# Tuning a minibinder against a DUF985 domain-containing protein

A phenylalanine flanked by two glutamates is the most distinctive residue of this site on a DUF985 domain-containing protein. Around it lie strands and loops that mix hydrophobic and acidic side chains.

Target sequence: MNKSYFNPLAPMDKEDLIRTLELAPHVEGGYFRQTKKASDTINLAGKGRALYTSIYFLLEETNPSHFHRLTADEIWYFHAGSPLTVHMITADGHYEAVTLGLDISKGQQLHYCVPKGTIWGSTVDKDYALVSCLVAPGFEFEDFELFERADLLATYPEHKEMIEHLTRY

Starting minibinder, 70 residues: MEDLRALLKRRGGVKVEDLTEEEREVLRRLFERHGYAFEEDQINIMRQVYVVFKDDPEFQEFLRRVLERR

Modelled complex:
């Protein structure tokens, strides 16, 4: 079987992608731009939220998504680049990981939904990965929690190496 | 004086919409200085940015002022 696949983004390096897609740095890590915020809203426990929001998100080997948590589900859709690993600490404290990418024969997934309440981040093996992320109900910064290293180490000492990798200090 | 981190956590954070225009300008400058895109919509400082800015003296003073006026 021919292992050469067409990749329409292959001519663009990550700097070209950042510029062309108008991505900006995010406190979580990587570069993003919101692409859509639904005009219809729902009420969730007295809080108004768009039905969904979506972003482009570009992550790098040296610029991962750091450990954070949302109060909504978030679906990541892989587009291009090197495989990306989603690292999760579940509600009961167990570590789980999923790899996003285009090589389905190696168990890479084209998309994955991180359930609300999961503590998670992501890494890229080399260069960059480009994804889209959908949050439903839509993202507001008040739903987003970025973790301090000391707090996670106190709670999950068994995950020390991953926590040190995916927190800033 | 009470630890700013503990006070911020007890208050559940600070939203950008509750800041004065002068306070928003300080926060915008902090984001710019640290190289991040500023989201003028709802930012909860404890959950979103504290870990990124906590060692910045301007952020510490900003946070003290905001928390003390409540």
């Amino acid at each position: 079987m021919n292992k050469s696949y067409f990749n329409p983004l292959a001519p663009m390096d990550k700097e070209d992608l950042i510029r062309t897609l108008e991505l900006a740095p995010h406190v979580e890590g990587g570069y993003f731009r919101q692409t859509k915020k639904a005009s219809d809203t729902i009420n969730l426990a007295g809080k108004g939220r768009a039905l969904y929001t979506s972003i482009y998100f570009l992550l790098e080997e040296t610029n991962p998504s750091h450990f954070h948590r949302l109060t909504a589900d978030e679906i990541w859709y892989f587009h291009a680049g090197s495989p990306l690993t989603v690292h999760m600490i579940t509600a009961d404290g167990h570590y789980e990981a999923v790899t996003l990418g285009l090589d389905i024969s190696k168990g890479q997934q084209l998309h994955y939904c991180v359930p609300k309440g999961t503590i998670w981040g992501s890494t890229v093996d080399k260069d960059y990965a480009l994804v889209s992320c959908l949050v439903a109900p839509g993202f507001e910064f008040e739903d987003f929690e970025l973790f301090e290293r000391a707090d996670l180490l106190a709670t999950y000492p068994e995950h020390k190496e991953m926590i040190e990798h995916l927190t800033r200090y | 004086m009470e630890d700013l981190r503990a006070l911020l956590k007890r208050r559940g954070g600070v939203k950008v919409e509750d800041l004065t225009e002068e306070e928003r300008e300080v926060l915008r400058r902090l984001f710019e200085r640290h190289g991040y895109a500023f989201e003028e919509d709802q930012i909860n400082i404890m959950r979103q940015v504290y870990v990124v800015f906590k060692d910045d003296p301007e952020f510490q003073e900003f946070l003290r002022r905001v928390l003390e006026r409540r």

All structures and outcomes here are computed predictions, not measurements, so real binding may differ. Every change is made in the binder, and each design is built on the running best and compared with it.

## Design 1: V52H

Binder V52, in helix 4, rests against target V27. Carrying V52H, the binder is predicted to bind worse than the starting design, which remains the running best.

The model cannot place this variant reliably. A larger, more polar ring is probably a poor partner for the target's valine.

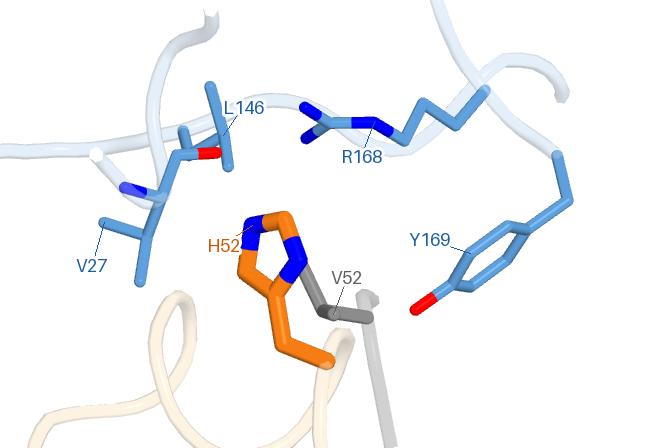
V52H near target V27, L146, R168 and Y169, with the old side chain gray, the new one orange and target residues blue. In every panel, a dashed line is a polar contact in that particular model; a bond that most other predictions lack is treated as absent in the text.

## Design 2: R5I, F31I, Y36S

Binder R5, in helix 1, forms salt bridges with target E148 and D151. Binder F31, in helix 2, grazes target V27, while the binder's loop residue Y36 covers target P25, H26 and V27. The predicted verdict on these changes is that they destabilize binding.

No dependable pose emerges. Losing the charge pairing, the aromatic packing or both could be responsible.

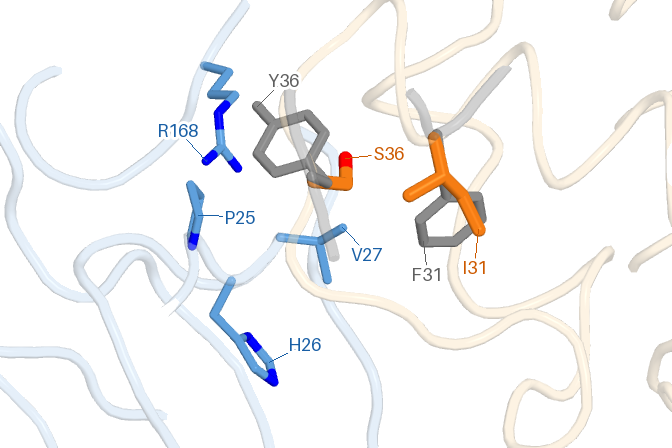
Y36S and F31I, overlaid on the earlier pose near target P25, H26, V27 and R168.

## Design 3: E39F, Q48N, D55K

The binder's loop residue E39 lies against target F141. Its Q48, in helix 4, touches target F141 and F144 and hydrogen-bonds to their backbone, while its loop residue D55 has no steady partner. What these changes produce in the model is tighter binding, and all three are carried forward.

Binder F39 reaches target F32 as well as F141, N48 keeps the glutamine's contacts, and K55 meets target Y169. Binder R47 trades its salt bridge with target E145 for a hydrogen bond to the E142 backbone. Added aromatic packing and less negative charge plausibly suit this acidic site, though no single change can take the credit.

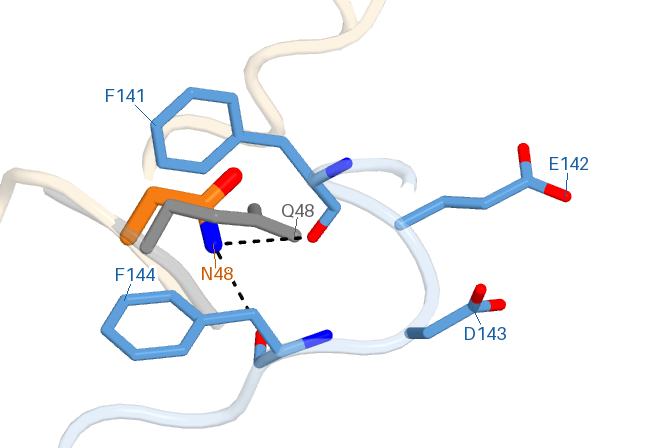
Q48N beside target F141, E142, D143 and F144.

## Design 4: R5K, K54N

Binder R5 pairs with target E148 and D151, and the binder's loop residue K54 only brushes target E148 and Y169. Introducing R5K and K54N leaves predicted affinity about the same, so the running best stands.

Binder K5 keeps the salt bridges, N54 hydrogen-bonds to target E148, and binder F31 settles onto target V27. Lysine seems an adequate substitute for arginine, and position 54 apparently has little to lose in this pose.

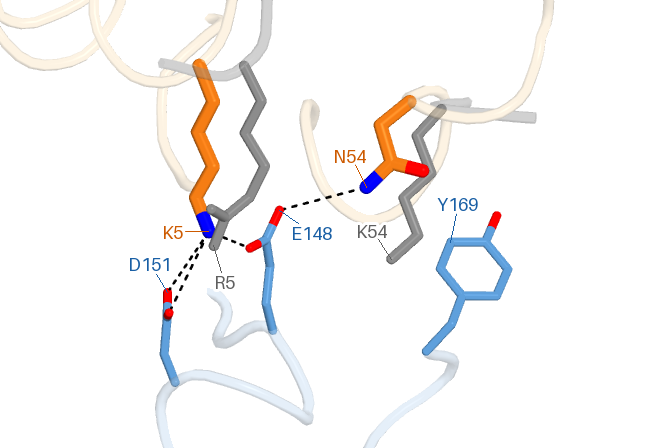
R5K and K54N with target E148, D151 and Y169.

## Design 5: I43V, R47I

Binder I43, in helix 3, leans on target F141. Binder R47, in helix 4, hydrogen-bonds to the backbone of target E142 and, through its own backbone, to that of L146. With both changes, the binder is expected to bind worse than the running best.

Its placement is uncertain. Valine has less reach and isoleucine has no side-chain hydrogen-bond donor, so either could be the cause.

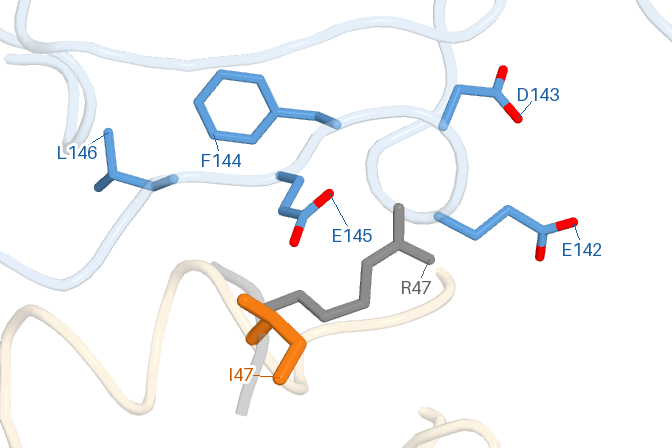
R47I alongside target residues E142 through L146.

## Design 6: Y36I, N48Q, V51P

Binder Y36 covers target P25 through V27, and N48 bonds to the backbone of target F141 and F144. Binder V51, in helix 4, sits against target L146 and E148. The computed verdict on this set is destabilizing for binding.

Binder I36 retains only target V27, Q48 loses the bond to target F144, and binder I43 leaves target F141. Proline keeps the valine's contacts but may strain the helix, since it lacks a backbone NH.

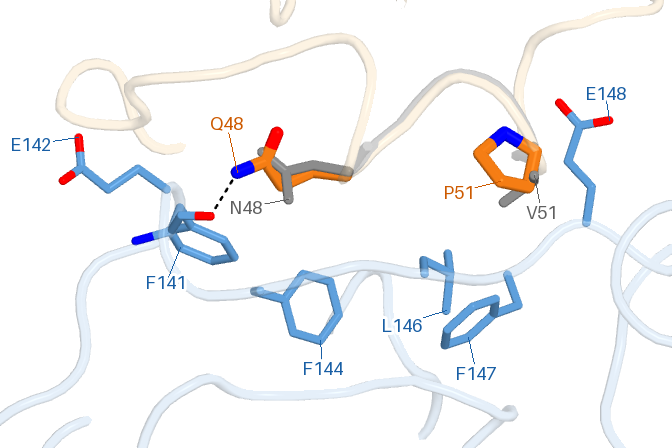
N48Q and V51P with target F141, F144, L146 and E148.

## Design 7: Y36R, V52T

Binder Y36 lies across target P25, H26 and V27, while binder V52 touches target V27 and R168. What this pair produces is far weaker predicted binding.

The model finds no convincing arrangement. Both replacements bring polarity to the patch around target V27, and the new arginine may also be repelled by target R168.

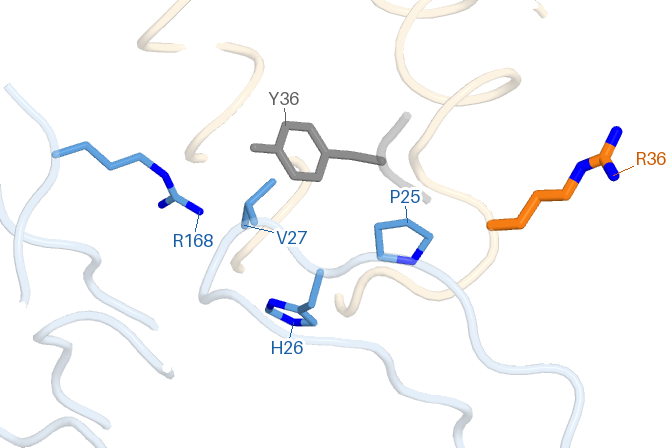
Y36R, overlaid on the earlier pose near target P25, H26, V27 and R168.

## Design 8: R47G, K55Q

Binder R47 bonds to the target backbone at E142 and L146, and binder K55 rests on target Y169. Introducing these changes lowers the modelled affinity.

There is no trustworthy pose to inspect. Glycine could loosen helix 4, and both changes remove positive charge facing an acidic surface.

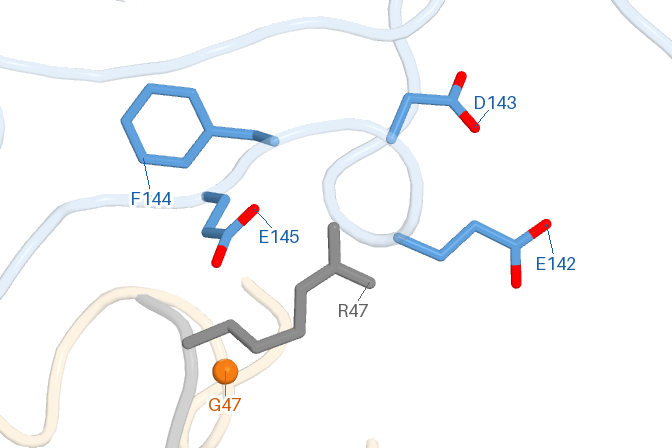
R47G next to target E142, D143, F144 and E145.

## Design 9: Q42M, N48Q, F62M

Binder Q42, in helix 3, hydrogen-bonds to target E140, and N48 engages target F141 and F144. Binder F62, in helix 5, has no lasting target contact. Carrying these changes, the binder is predicted to bind worse than the running best.

Binder M42 moves onto target F141 as binder I43 leaves it, and Q48 keeps its backbone bonds but loses its packing. Binder Y36 gains a hydrogen bond to target R168, but binder D41 approaches the like-charged target E140. Both designs restoring Q48 fare worse, which suggests that asparagine fits better without proving it.

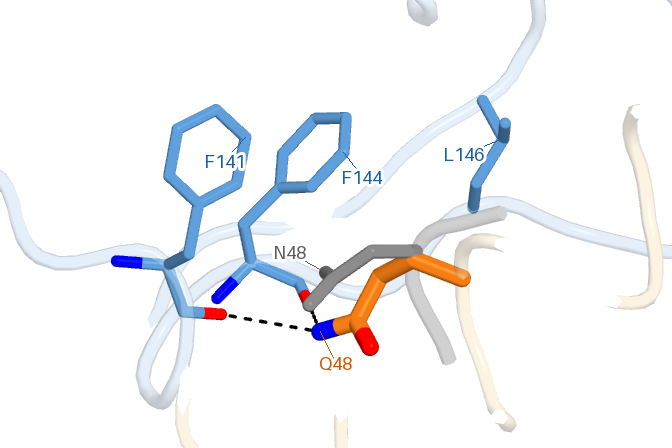
N48Q among target F141, F144 and L146.

## Design 10: I43V, K54F

Binder I43 contacts target F141, while K54 skims target E148 and Y169. The model's verdict is that these changes destabilize binding.

Binder F54 lies against target Y169, but V43 loses target F141, and binder R47 loses its backbone bond to target L146. The new aromatic contact apparently cannot offset those losses.

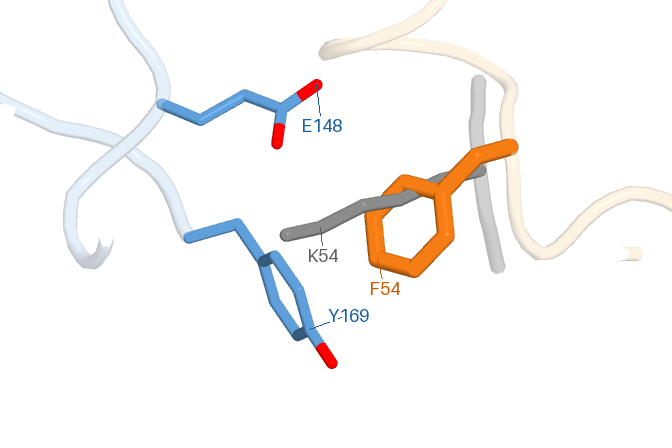
K54F beside target E148 and Y169.

## Design 11: A37G, F39V, I43L

The binder's loop residue A37 shares a backbone hydrogen bond with target P25. Its F39 touches target F32 and F141, and its I43 also meets F141. What these changes are expected to produce is weaker binding.

No pose is well supported. A more flexible loop, a missing aromatic ring or altered branching at position 43 could each contribute.

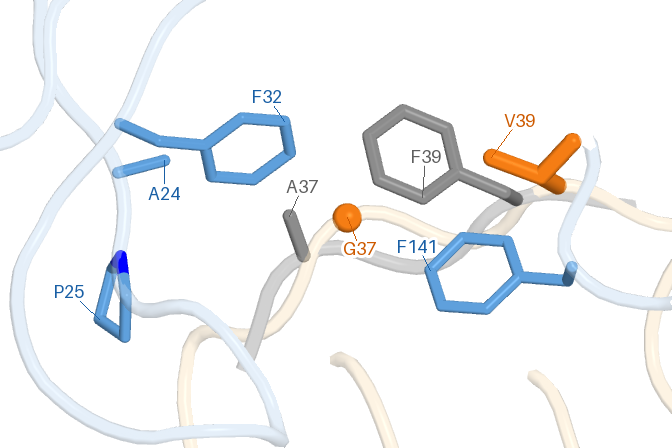
F39V and A37G with target A24, P25, F32 and F141.

## Design 12: R5K, I45K

Binder R5 pairs with target E148 and D151, whereas the binder's loop residue I45 has no steady target contact. Introducing both lysines greatly increases predicted affinity, and this becomes the running best.

Binder K5 preserves the salt bridges, while K45 lies along target E142 and hydrogen-bonds to the backbone of E142 and F144. These new bonds are the likelier explanation, as lysine is a good donor to exposed carbonyls, although I45K is not tested alone.

The pose also shifts. Binder F31 meets target V27, Y36 releases target P25 and bonds to R168, and binder D41 nears target E140. Binder I43 leaves target F141, and R47 loses its bond to target E142.

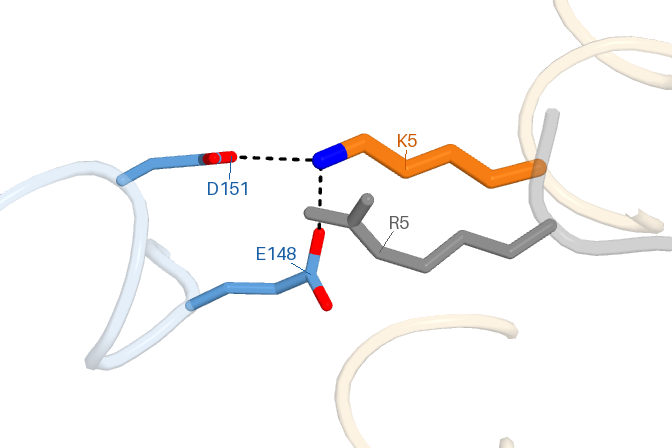
R5K facing target E148 and D151.

## Design 13: Q42A, K45I

Binder Q42 now rests on target F141, and K45 bonds to the target backbone at E142 and F144. Carrying these changes, the binder is modelled as binding far worse than the running best.

Binder A42 still touches target F141, but I45 has no steady partner. Binder F31 and D41 lose packing, and N48 loses a bond to the target L146 backbone, although binder K9 gains a salt bridge with target D151. This supports K45 as an anchor, with Q42A a possible contributor to the drop.

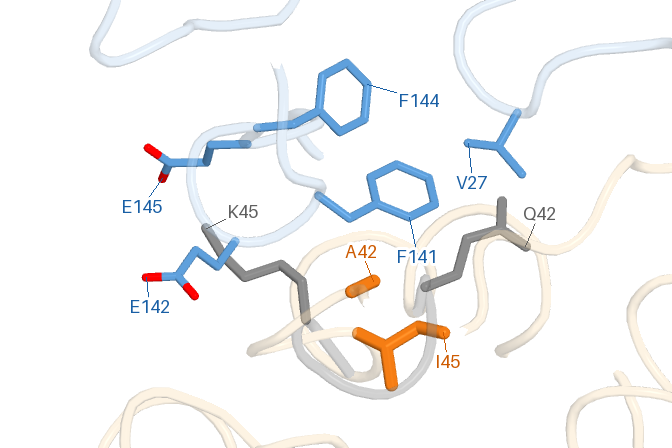
K45I and Q42A with target V27, F141, E142 and F144.

## Design 14: K54N

In the current pose, binder K54 forms a salt bridge with target E148 and leans on Y169. The predicted verdict on K54N is strongly destabilizing for binding.

Asparagine only grazes target Y169, the pose moves, and binder K45 loses its bond to target E142. The same change is tolerated in design 4, probably because the lysine is hardly engaged there. A position's tolerance needs rechecking whenever the pose shifts.

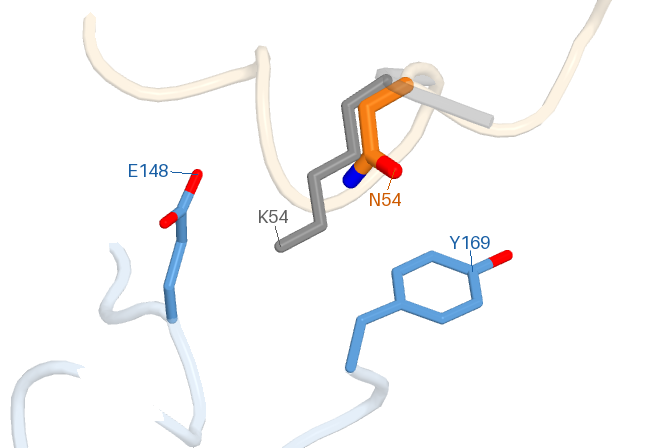
K54N near target E148 and Y169.

## Design 15: G35A, K54H

The binder's loop residue G35 brushes target P25, and its K54 engages target E148 and Y169. What these changes produce is much weaker computed binding.

The complex cannot be modelled with confidence. Histidine is mostly uncharged at neutral pH, so a lost salt bridge would fit design 14, though alanine may also constrain the loop.

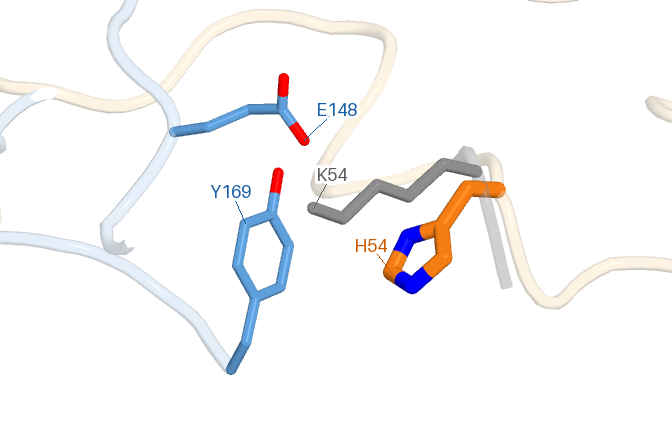
K54H, overlaid on the earlier pose beside target E148 and Y169.

## Design 16: V49L

Binder V49, in helix 4, makes no consistent target contact. Introducing V49L raises predicted affinity, and the change joins the running best.

Leucine has no steady target contact either, so direct contacts do not explain the gain. Elsewhere, binder V51 reaches target F147 and K55 bonds to the target Y169 backbone, while binder K5 loses its packing against target E148. Leucine may adjust the binder's internal packing or steady the helix.

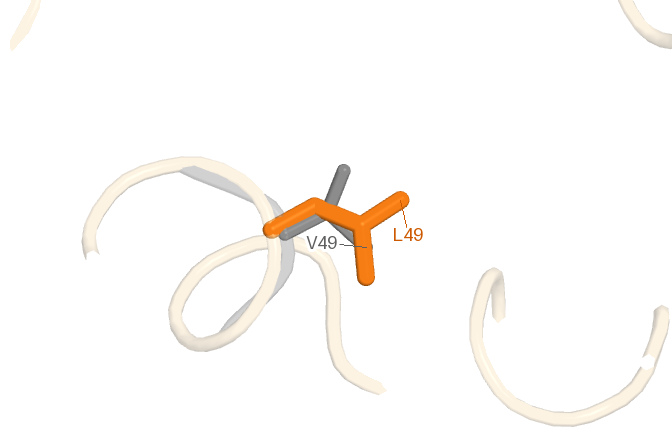
V49L, with no target residue close enough to be drawn.

## Design 17: N48I, V52R

Binder N48 now nestles against target F144 and L146 and hydrogen-bonds to their backbone. Binder V52 touches target V27. With these changes, the binder is expected to bind far worse than the running best.

No reliable pose results. Isoleucine cannot reproduce asparagine's side-chain hydrogen bonds. Arginine, like histidine and threonine before it, probably makes position 52 too polar.

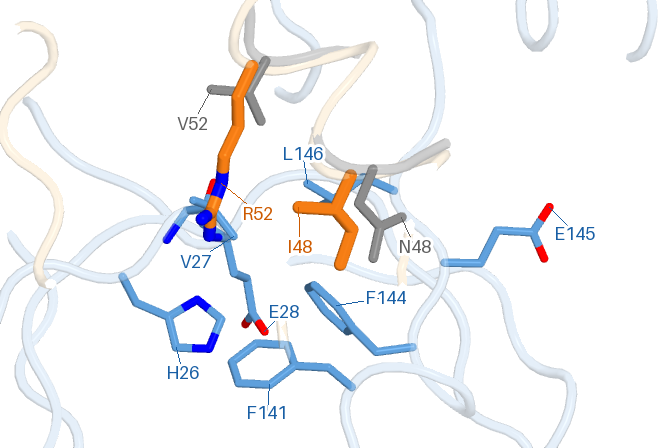
N48I and V52R, overlaid on the earlier pose near target V27, F141, F144 and L146.

## Design 18: Y36I, Q42M

Binder Y36 contacts target H26 and V27 and hydrogen-bonds to R168, while binder Q42 rests on target F141. The computed verdict is roughly neutral for binding, so neither change is kept.

Binder I36 holds only target V27, but M42 spans target V27 and F141. Binder F31 and V52 leave target V27, with V52 moving to target R168. Binder A37 gains packing on target P25, and K5 replaces K54 in packing against target E148. Gains and losses appear to balance.

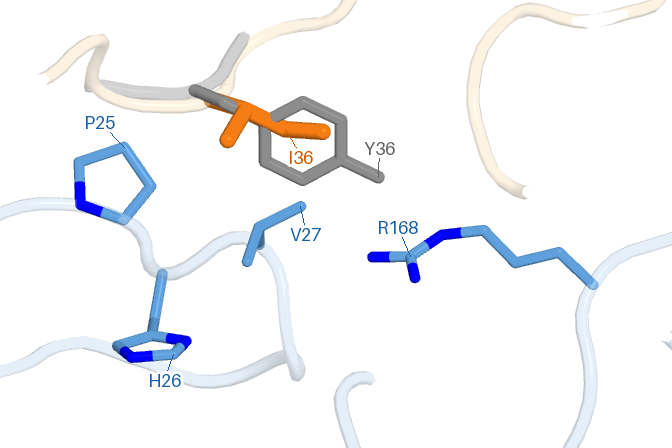
Y36I with target P25, H26, V27 and R168.

## What this target wants from a binder

Design 16 is the overall best and is predicted to bind far better than the start. It carries R5K, E39F, I45K, Q48N, V49L and D55K.

Final sequence: MEDLKALLKRRGGVKVEDLTEEEREVLRRLFERHGYAFFEDQINKMRNLYVVFKKDPEFQEFLRRVLERR

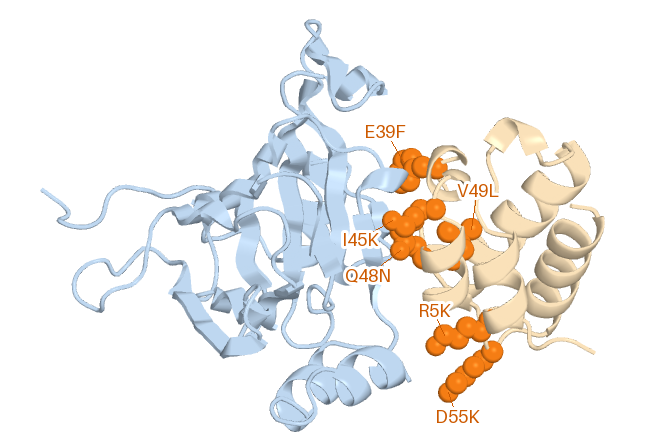
The final complex, with the target pale blue, the binder pale orange and side chains that differ from the start as orange spheres.

The predictions favor hydrogen bonds to the target backbone from E142 to L146, supplied by lysine at binder position 45 and asparagine at 48. They also favor positive charge facing target E148 and D151: lysine or arginine at binder position 5, arginine at 47 and especially lysine at 54. Binder K55 adds contact with target Y169.

Around that polar core, the favored packing comes from binder F39 on target F32, binder V51 on target L146 and F147, and binder F31, Y36 and V52 on target V27. Isoleucine at position 36 is tolerated alongside M42, and leucine at 49 seems to help indirectly.

The predictions argue against polar replacements at binder position 52, serine or arginine at 36, and removing the donors at 45 and 48 or the charges at 47 and 54. Much of that evidence comes from combined changes, so the clearest lessons are the isolated ones: the model prefers valine to histidine at 52, leucine to valine at 49, and lysine to asparagine at 54 once its salt bridge has formed.